Shaping an antibody interface against a bacterial Tudor domain

The antibody covers a surface of short strands and connecting loops on a bacterial hypervirulence associated protein TUDOR domain-containing protein. This surface offers an acidic turn rich in aspartate and glutamate, alongside exposed tyrosines, an arginine and a lysine.

Target sequence: MAQKFQKNQYVRWNYGSGTAKGQIKESYKQKVTKTIKGNEVTRNASDDEPAYLIEQEDGDEVLKSESELSDA

Starting antibody Fv: VH: EVQLVQSGAEVKKPGASVKVSCKASGYTYTSRLFHWVRQAPGQGLEWIGGINVYKGKTYYRRKFQGRVTMTADTSTSTVYMELSSLRSEDTAVYYCARKGYPSPDVPEETWYWGQGTLVTVSS VL: DVQVTQSPSSLSASVGDRVTITCRSSQSLQIGSRFNLLSWYLHKPGKAPQLLIYDASTRASGVPDRFSGSGSGTDFTLTISSLQPEDFATYYCLQLIRKPLTFGQGTKVEIK

Folding the sequences together gives this model.
Amino acid sequence: MAQKFQKNQYVRWNYGSGTAKGQIKESYKQKVTKTIKGNEVTRNASDDEPAYLIEQEDGDEVLKSESELSDA
Amino acid sequence: EVQLVQSGAEVKKPGASVKVSCKASGYTYTSRLFHWVRQAPGQGLEWIGGINVYKGKTYYRRKFQGRVTMTADTSTSTVYMELSSLRSEDTAVYYCARKGYPSPDVPEETWYWGQGTLVTVSS
Amino acid sequence: DVQVTQSPSSLSASVGDRVTITCRSSQSLQIGSRFNLLSWYLHKPGKAPQLLIYDASTRASGVPDRFSGSGSGTDFTLTISSLQPEDFATYYCLQLIRKPLTFGQGTKVEIK
Repeated sequence: MAQKFQKNQYVRWNYGSGTAKGQIKESYKQKVTKTIKGNEVTRNASDDEPAYLIEQEDGDEVLKSESELSDA
Repeated sequence: EVQLVQSGAEVKKPGASVKVSCKASGYTYTSRLFHWVRQAPGQGLEWIGGINVYKGKTYYRRKFQGRVTMTADTSTSTVYMELSSLRSEDTAVYYCARKGYPSPDVPEETWYWGQGTLVTVSS
Repeated sequence: DVQVTQSPSSLSASVGDRVTITCRSSQSLQIGSRFNLLSWYLHKPGKAPQLLIYDASTRASGVPDRFSGSGSGTDFTLTISSLQPEDFATYYCLQLIRKPLTFGQGTKVEIK
């Protein structure tokens, strides 16, 4: 299936009672593991549930599955 | 809780350099981007630049390029701003600041500021 | 570079007055359909700047309800619905959409 979000697109996600935002840098359609802030983060990505590496304003990165994201 | 503590006030002569430190505490991971902002007497706030401490990338406002150097020591959670070839118009209070992103502990966007460092440049 | 311009440069007002400060950007500060990367700060001599509003309209933690922000794209407004003695300060807008980050020139609010 076509992925919902494209490189350089801004997205948002919930974080507790707040909302965070960032820009898509890479996408994955297979299991992916990244080191984020010194910790390994894994998403079991697939064609039906891509994962995305997202960069926030200050250069911080997060790894999120498509179902965790909305348009900014 | 995040706190930013800056080095003490400095008095310098024109042509000298100054290096201001900003020590961060109260968090588990090193913040990636620190900002430096100044206010000269009778003037507004002015962004000088910033440093992404993880990547080591610096961003300088054009008027300061060539005179400013920002560095970080992640082992001590300290960032530095050095301004060289000082002029009387560089007399200002210098602030470090860090933007926080929403987290389970702090669900709203937050900014953390140092207490400010007065740098006086006089002949 | 993105320029932001505040109006007015200064104003005098009495306690209880409604105060309105505008900020105009040379480029749109909007990303997506819902975020505008414009913040409002309060600054008093001898103190660090205090964040009042982020994302154009969201009040920062601990900021009184009398402070509100509005606007999108290039035009933004900070409103103080009922000025209090502690609101005597200089106010700045700050754009965060691209580096270099730029402050407005400031608006000094003086009590009559």

HC and LC mark the antibody's heavy and light chains, each numbered sequentially, and residues without either label belong to the target. All structures and binding changes here come from computation on predicted interfaces, not from measurement.

Initially, the HC loops meet the acidic stretch from Glu55 to Asp60 and reach Tyr15 and Lys21, while the LC covers Tyr10, Arg12, Lys21 and Ala72. Each round makes substitutions in the template, meaning the best design so far, and is compared with it.

1. HC N52Q lengthens an asparagine that hydrogen-bonds to the Asp58 backbone, and HC P107Y replaces a CDR-H3 proline with no lasting target contact. Predicted affinity is essentially unaltered, so the template stays. HC Gln52 bonds to Asp60 instead, and HC Tyr107 lies against Tyr15, Gly18, Thr19 and Ala20. The salt bridge from HC Glu109 to Lys21 disappears, so gains and losses may cancel.

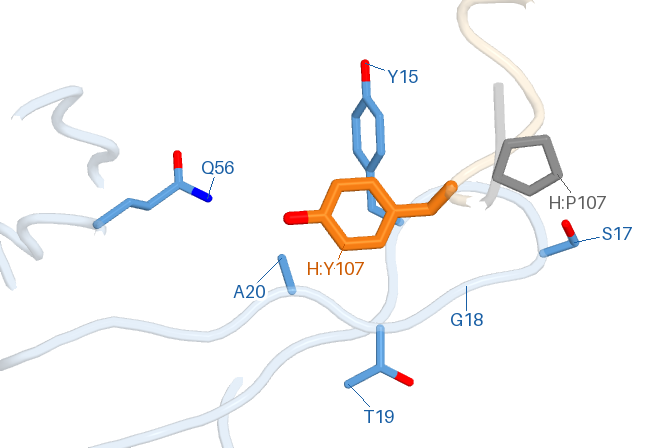
HC P107Y is shown near target Tyr15, Gly18, Thr19 and Ala20, with the old side chain gray, the new one orange and target residues blue. Dashes in these pictures mark polar contacts in a single prediction; the text counts only contacts that most of the models share.

2. HC R32N replaces a CDR-H1 arginine salt-bridged to Asp60, and HC G56R replaces a CDR-H2 glycine with no regular target partner. On this prediction, the pair would make binding stronger, and it becomes the template. HC Asn32 hydrogen-bonds to Asp60 through both backbone and side chain, while HC Arg56 finds no steady contact. A compact amide may suit Asp60 better than a flexible arginine, though the two effects are not separated.

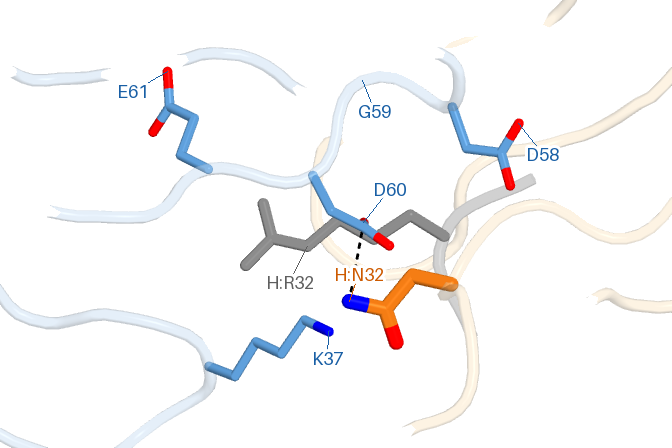
HC R32N is shown with target Lys37 and Asp58 through Glu61.

3. HC S31R and HC N52Y enlarge a serine hydrogen-bonded to Asp58 and an asparagine bonded to Asp60 and the Asp58 backbone. With these substitutions, computed binding comes out weaker than for the template. The antibody cannot be placed reliably, so its new contacts are unknown. The acidic turn may lack room for these large side chains, even a positive one.

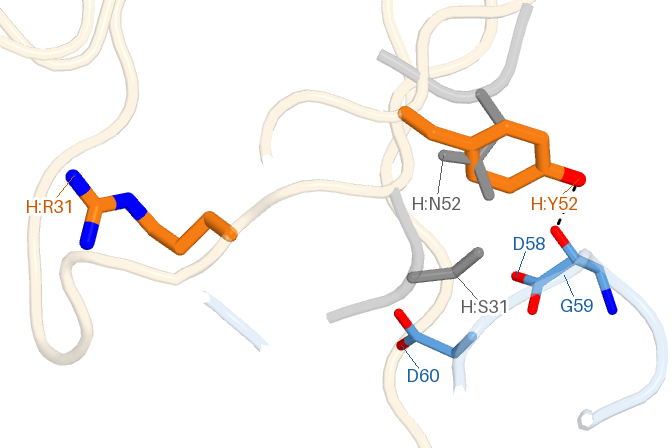
HC N52Y and HC S31R are shown with target Asp58, Gly59 and Asp60.

4. HC L33D changes a leucine resting on Asp58, and LC L37Y changes one resting on Lys21. As I read the prediction, this is a large loss for binding. No dependable pose emerges. A carboxylate beside Asp58 would plausibly be repelled, although the bulkier tyrosine could also contribute.

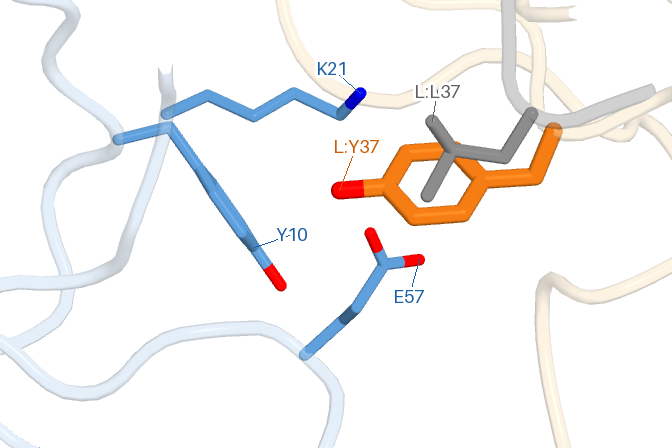
LC L37Y is shown with target Tyr10, Lys21 and Glu57.

5. HC Y101N replaces a tyrosine that lies against Gln56 and Asp60 and hydrogen-bonds to the latter, while HC P104Q replaces a proline grazing Tyr15. For this pair, the model expects binding to fall sharply. The bound arrangement is uncertain, but losing both an aromatic surface and a proline's rigidity could unsettle CDR-H3.

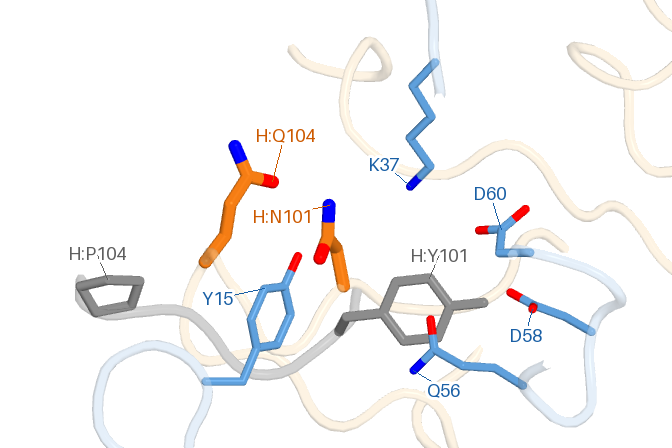
HC Y101N and HC P104Q are shown with target Tyr15, Gln56, Asp58 and Asp60.

6. HC V106I and HC E108H alter CDR-H3 residues that have no consistent contact with the target. Predicted affinity is greatly improved, and both substitutions join the template. HC Ile106 still makes no steady contact and HC His108 only brushes Ser17, so their own contacts explain little. Elsewhere, HC Pro102 settles on Thr19 and Ala20, and HC Tyr101 bonds to the Asp58 backbone, although HC Asn52 loses its bond to Asp60. The loop may adopt a better shape, and shedding a negative charge may help against this acidic surface.

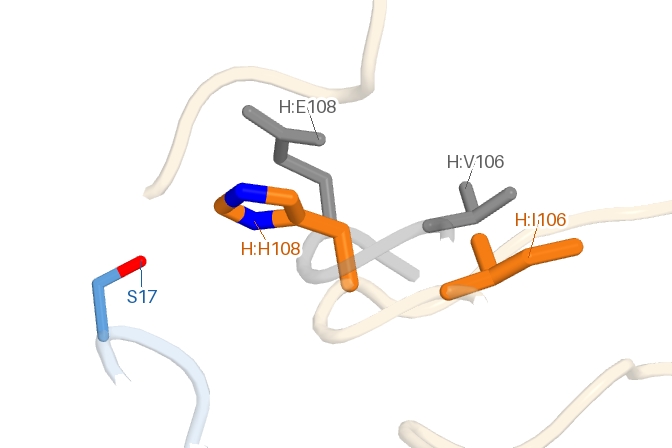
HC E108H and HC V106I are shown with target Ser17.

7. HC N32H changes the asparagine bonded to Asp60, and LC F35L changes a CDR-L1 phenylalanine spanning Arg12, Thr19, Lys21 and Ala72. Modelled binding comes out weaker than for the template. HC His32 keeps the Asp60 bonds, but HC Ser31 and HC Leu33 lose contact with Asp58. LC Leu35 reaches only Lys21 and Ala72. Either the disturbed HC loop or the missing phenyl ring could be responsible.

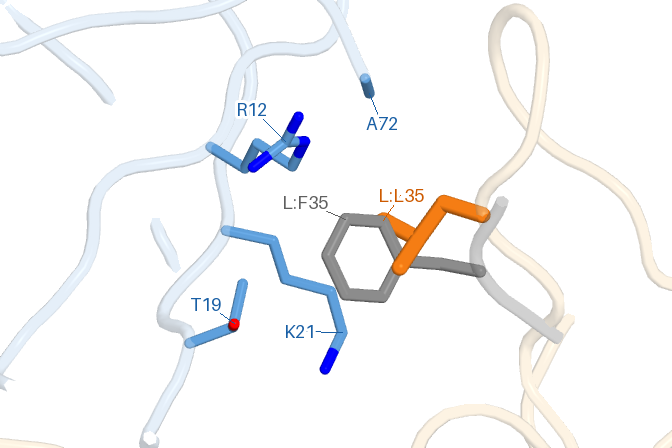
LC F35L is shown with target Arg12, Thr19, Lys21 and Ala72.

8. LC G32F replaces a glycine that skims Tyr10 and Ala72, and LC D55W replaces the CDR-L2 aspartate salt-bridged to Lys21. On this prediction, binding would be much weaker. LC Phe32 presses against Tyr10 and Ala72, and LC Trp55 against Thr19 and Lys21, while LC Ile31 loses Tyr10. The added aromatic contact probably cannot repay the lost charge pairing and displaced packing.

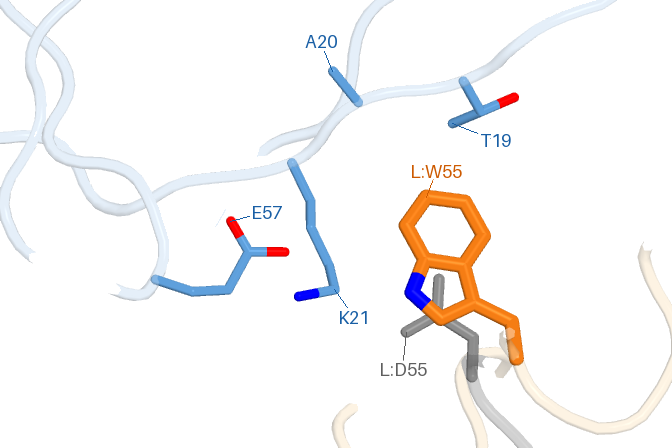
LC D55W is shown with target Thr19, Ala20, Lys21 and Glu57.

9. HC P102Y replaces the proline on Thr19 and Ala20, and LC I31F replaces an isoleucine on Tyr10 and Lys21. I read the computed result as a loss for binding. HC Tyr102 meets Tyr15, Gly18 and Thr19, and LC Phe31 adds Gly22 to the old contacts. However, HC Tyr101 loses its bond to the Asp58 backbone and HC Ser31 its bond to Asp60, suggesting that the larger rings disturb the fit at the turn.

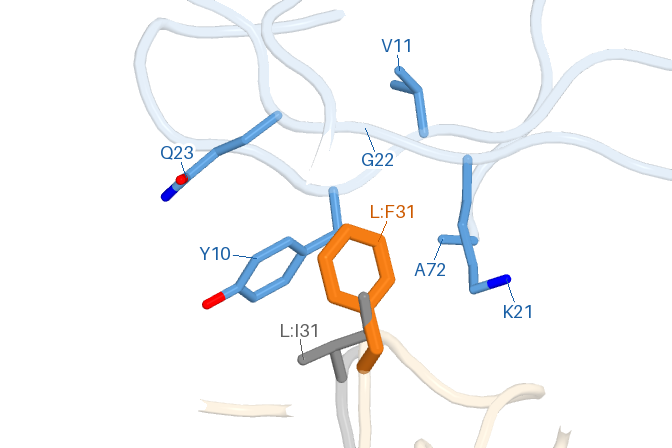
LC I31F is shown with target Tyr10, Lys21 and Gly22.

10. HC P102G removes the same proline from Thr19 and Ala20, and HC S103V changes a serine in slight contact with Tyr15. The model expects binding to fall. HC Gly102 merely grazes Tyr15, and HC Val103 has no stable partner. Glycine offers no side chain and probably loosens the loop. Together with round 9, this suggests that proline's particular shape matters here.

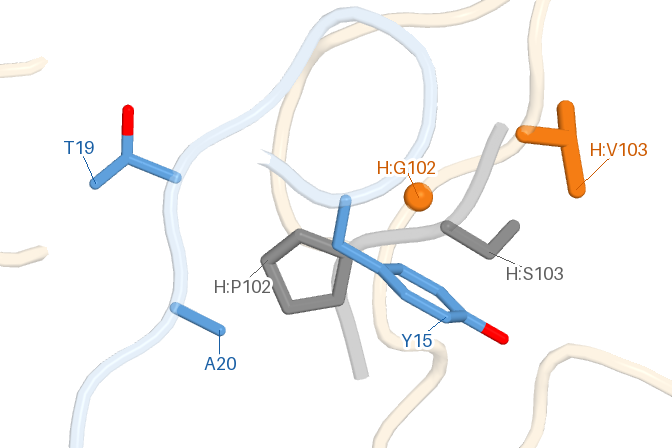
HC P102G and HC S103V are shown with target Tyr15, Thr19 and Ala20.

11. HC T28Q changes a threonine that brushes Lys37, and HC E109R reverses a negative charge lying near the likewise negative Glu57. Predicted affinity is severely compromised. HC Gln28 makes no lasting contact, and HC Arg109 bonds to the Thr19 backbone instead of pairing with Glu57. The antibody shifts and HC Tyr101 leaves Gln56, so the rearrangement apparently costs more than any relief from repulsion.

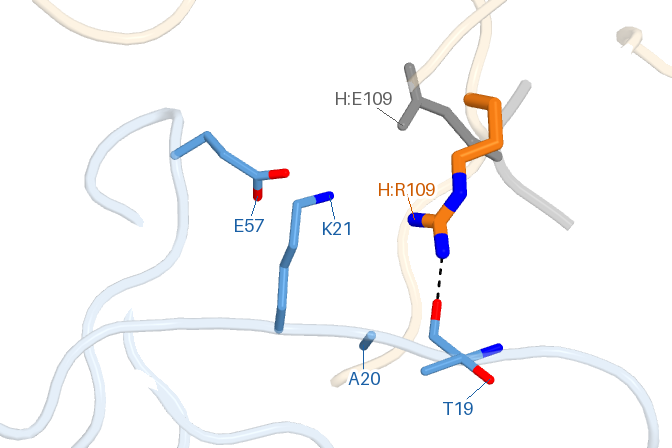
HC E109R is shown with target Thr19, Ala20, Lys21 and Glu57.

12. HC K55A shortens a CDR-H2 lysine that forms salt bridges with Glu55 and Glu61 and bonds to the Gly59 backbone, while HC P107V replaces a proline now resting on Tyr15. On this prediction, binding would be far weaker. The pose moves, leaving HC Ala55 just touching Gly59 and HC Val107 skimming Tyr15 and Thr19. The lost salt bridges are the likeliest cause, since HC Pro107 was replaced without net cost in round 1, albeit in a different template.

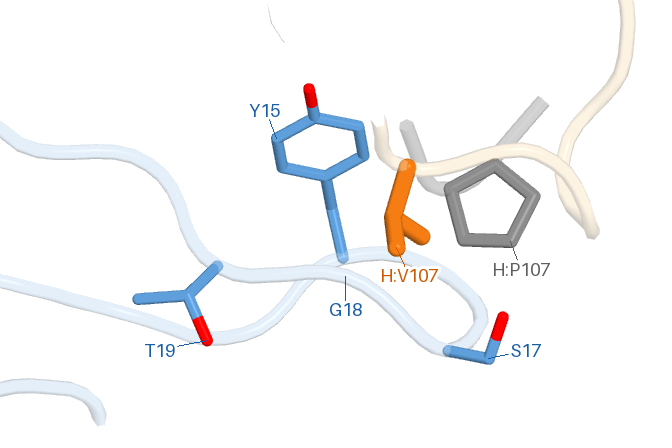
HC P107V is shown with target Tyr15, Ser17, Gly18 and Thr19.

13. HC T30E changes a threonine whose backbone bonds to Lys37, and LC L37W enlarges the leucine on Lys21. With this pair, computed binding comes out weaker than for the template. HC Glu30 keeps the backbone bond, and LC Trp37 covers Tyr10, Lys21 and Glu57. These contacts do not explain the decline, though extra negative charge near the turn or crowding around Lys21 might.

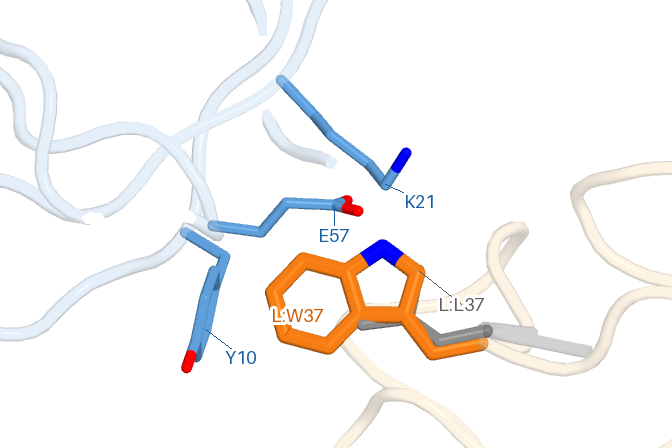
LC L37W is shown with target Tyr10, Lys21 and Glu57.

14. HC Y29I replaces a tyrosine with no steady hold on the target, and HC H35R replaces a histidine at the edge of Asp58. The way I see it, the prediction is a heavy loss for binding. Neither new residue engages the target consistently, while HC Thr30 loses its Lys37 bond and HC Ser31 lets go of Asp58. The original residues may support the shape of CDR-H1 from within.

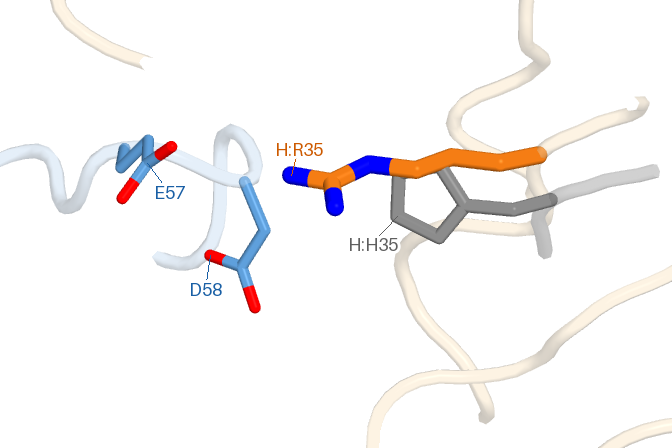
HC H35R is shown with target Glu57 and Asp58.

15. HC Y101G removes the tyrosine that engages Gln56, Asp58 and Asp60, and HC E109D shortens the glutamate near Glu57. The model expects binding to fall steeply. HC Gly101 holds no contact, the antibody moves, and HC Ser31 loses its bonds to Asp58 and Asp60. HC Asp109 gains a salt bridge with Lys21, but that apparently cannot make up for the missing tyrosine, in keeping with round 5.

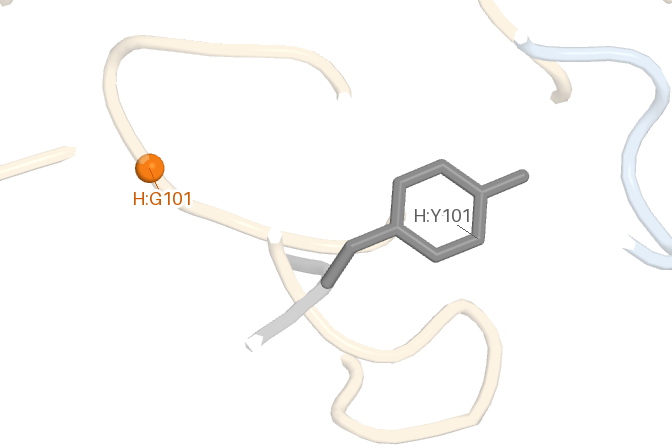
HC Y101G is shown with the old antibody laid onto the new pose and no target residue close enough to draw.

The best design overall is the template from round 6, carrying HC R32N, G56R, V106I and E108H with an unchanged LC. It is predicted to bind far better than the starting antibody, and its interface is modelled with moderate confidence.

Final antibody Fv: VH: EVQLVQSGAEVKKPGASVKVSCKASGYTYTSNLFHWVRQAPGQGLEWIGGINVYKRKTYYRRKFQGRVTMTADTSTSTVYMELSSLRSEDTAVYYCARKGYPSPDIPHETWYWGQGTLVTVSS VL: DVQVTQSPSSLSASVGDRVTITCRSSQSLQIGSRFNLLSWYLHKPGKAPQLLIYDASTRASGVPDRFSGSGSGTDFTLTISSLQPEDFATYYCLQLIRKPLTFGQGTKVEIK

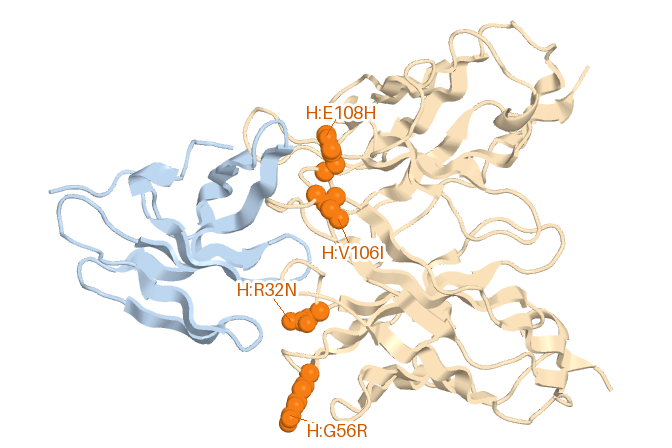
The whole final complex is shown with the target pale blue, the antibody pale orange and side chains that differ from the start as orange spheres.

The predictions favor a binder that surrounds the acidic turn with closely fitted hydrogen-bond donors. Small polar residues at HC 31, 32 and 52 engage Asp58 and Asp60, HC Leu33 adds nonpolar packing, and HC Tyr101 supplies both a ring and hydrogen bonds. Positive charge suits the flanks, where HC Lys55 pairs with Glu55 and Glu61, and HC Lys99 with Glu57.

On the neighboring strands, they favor prolines at HC 102, 104 and 107 against Tyr15, Thr19 and Ala20, in a loop carrying HC Ile106 and HC His108. Lys21 is best served by LC Ile31, LC Phe35 and LC Leu37 packed around it, with LC Asp55 meeting its charge.

The predictions argue against removing these salt bridges, stripping HC Tyr101, placing an acid beside Asp58, disturbing the residues that may support CDR-H1, or enlarging residues that already fit, since more contact often accompanies weaker computed binding. Because every round pairs two substitutions, each single-position preference remains an inference.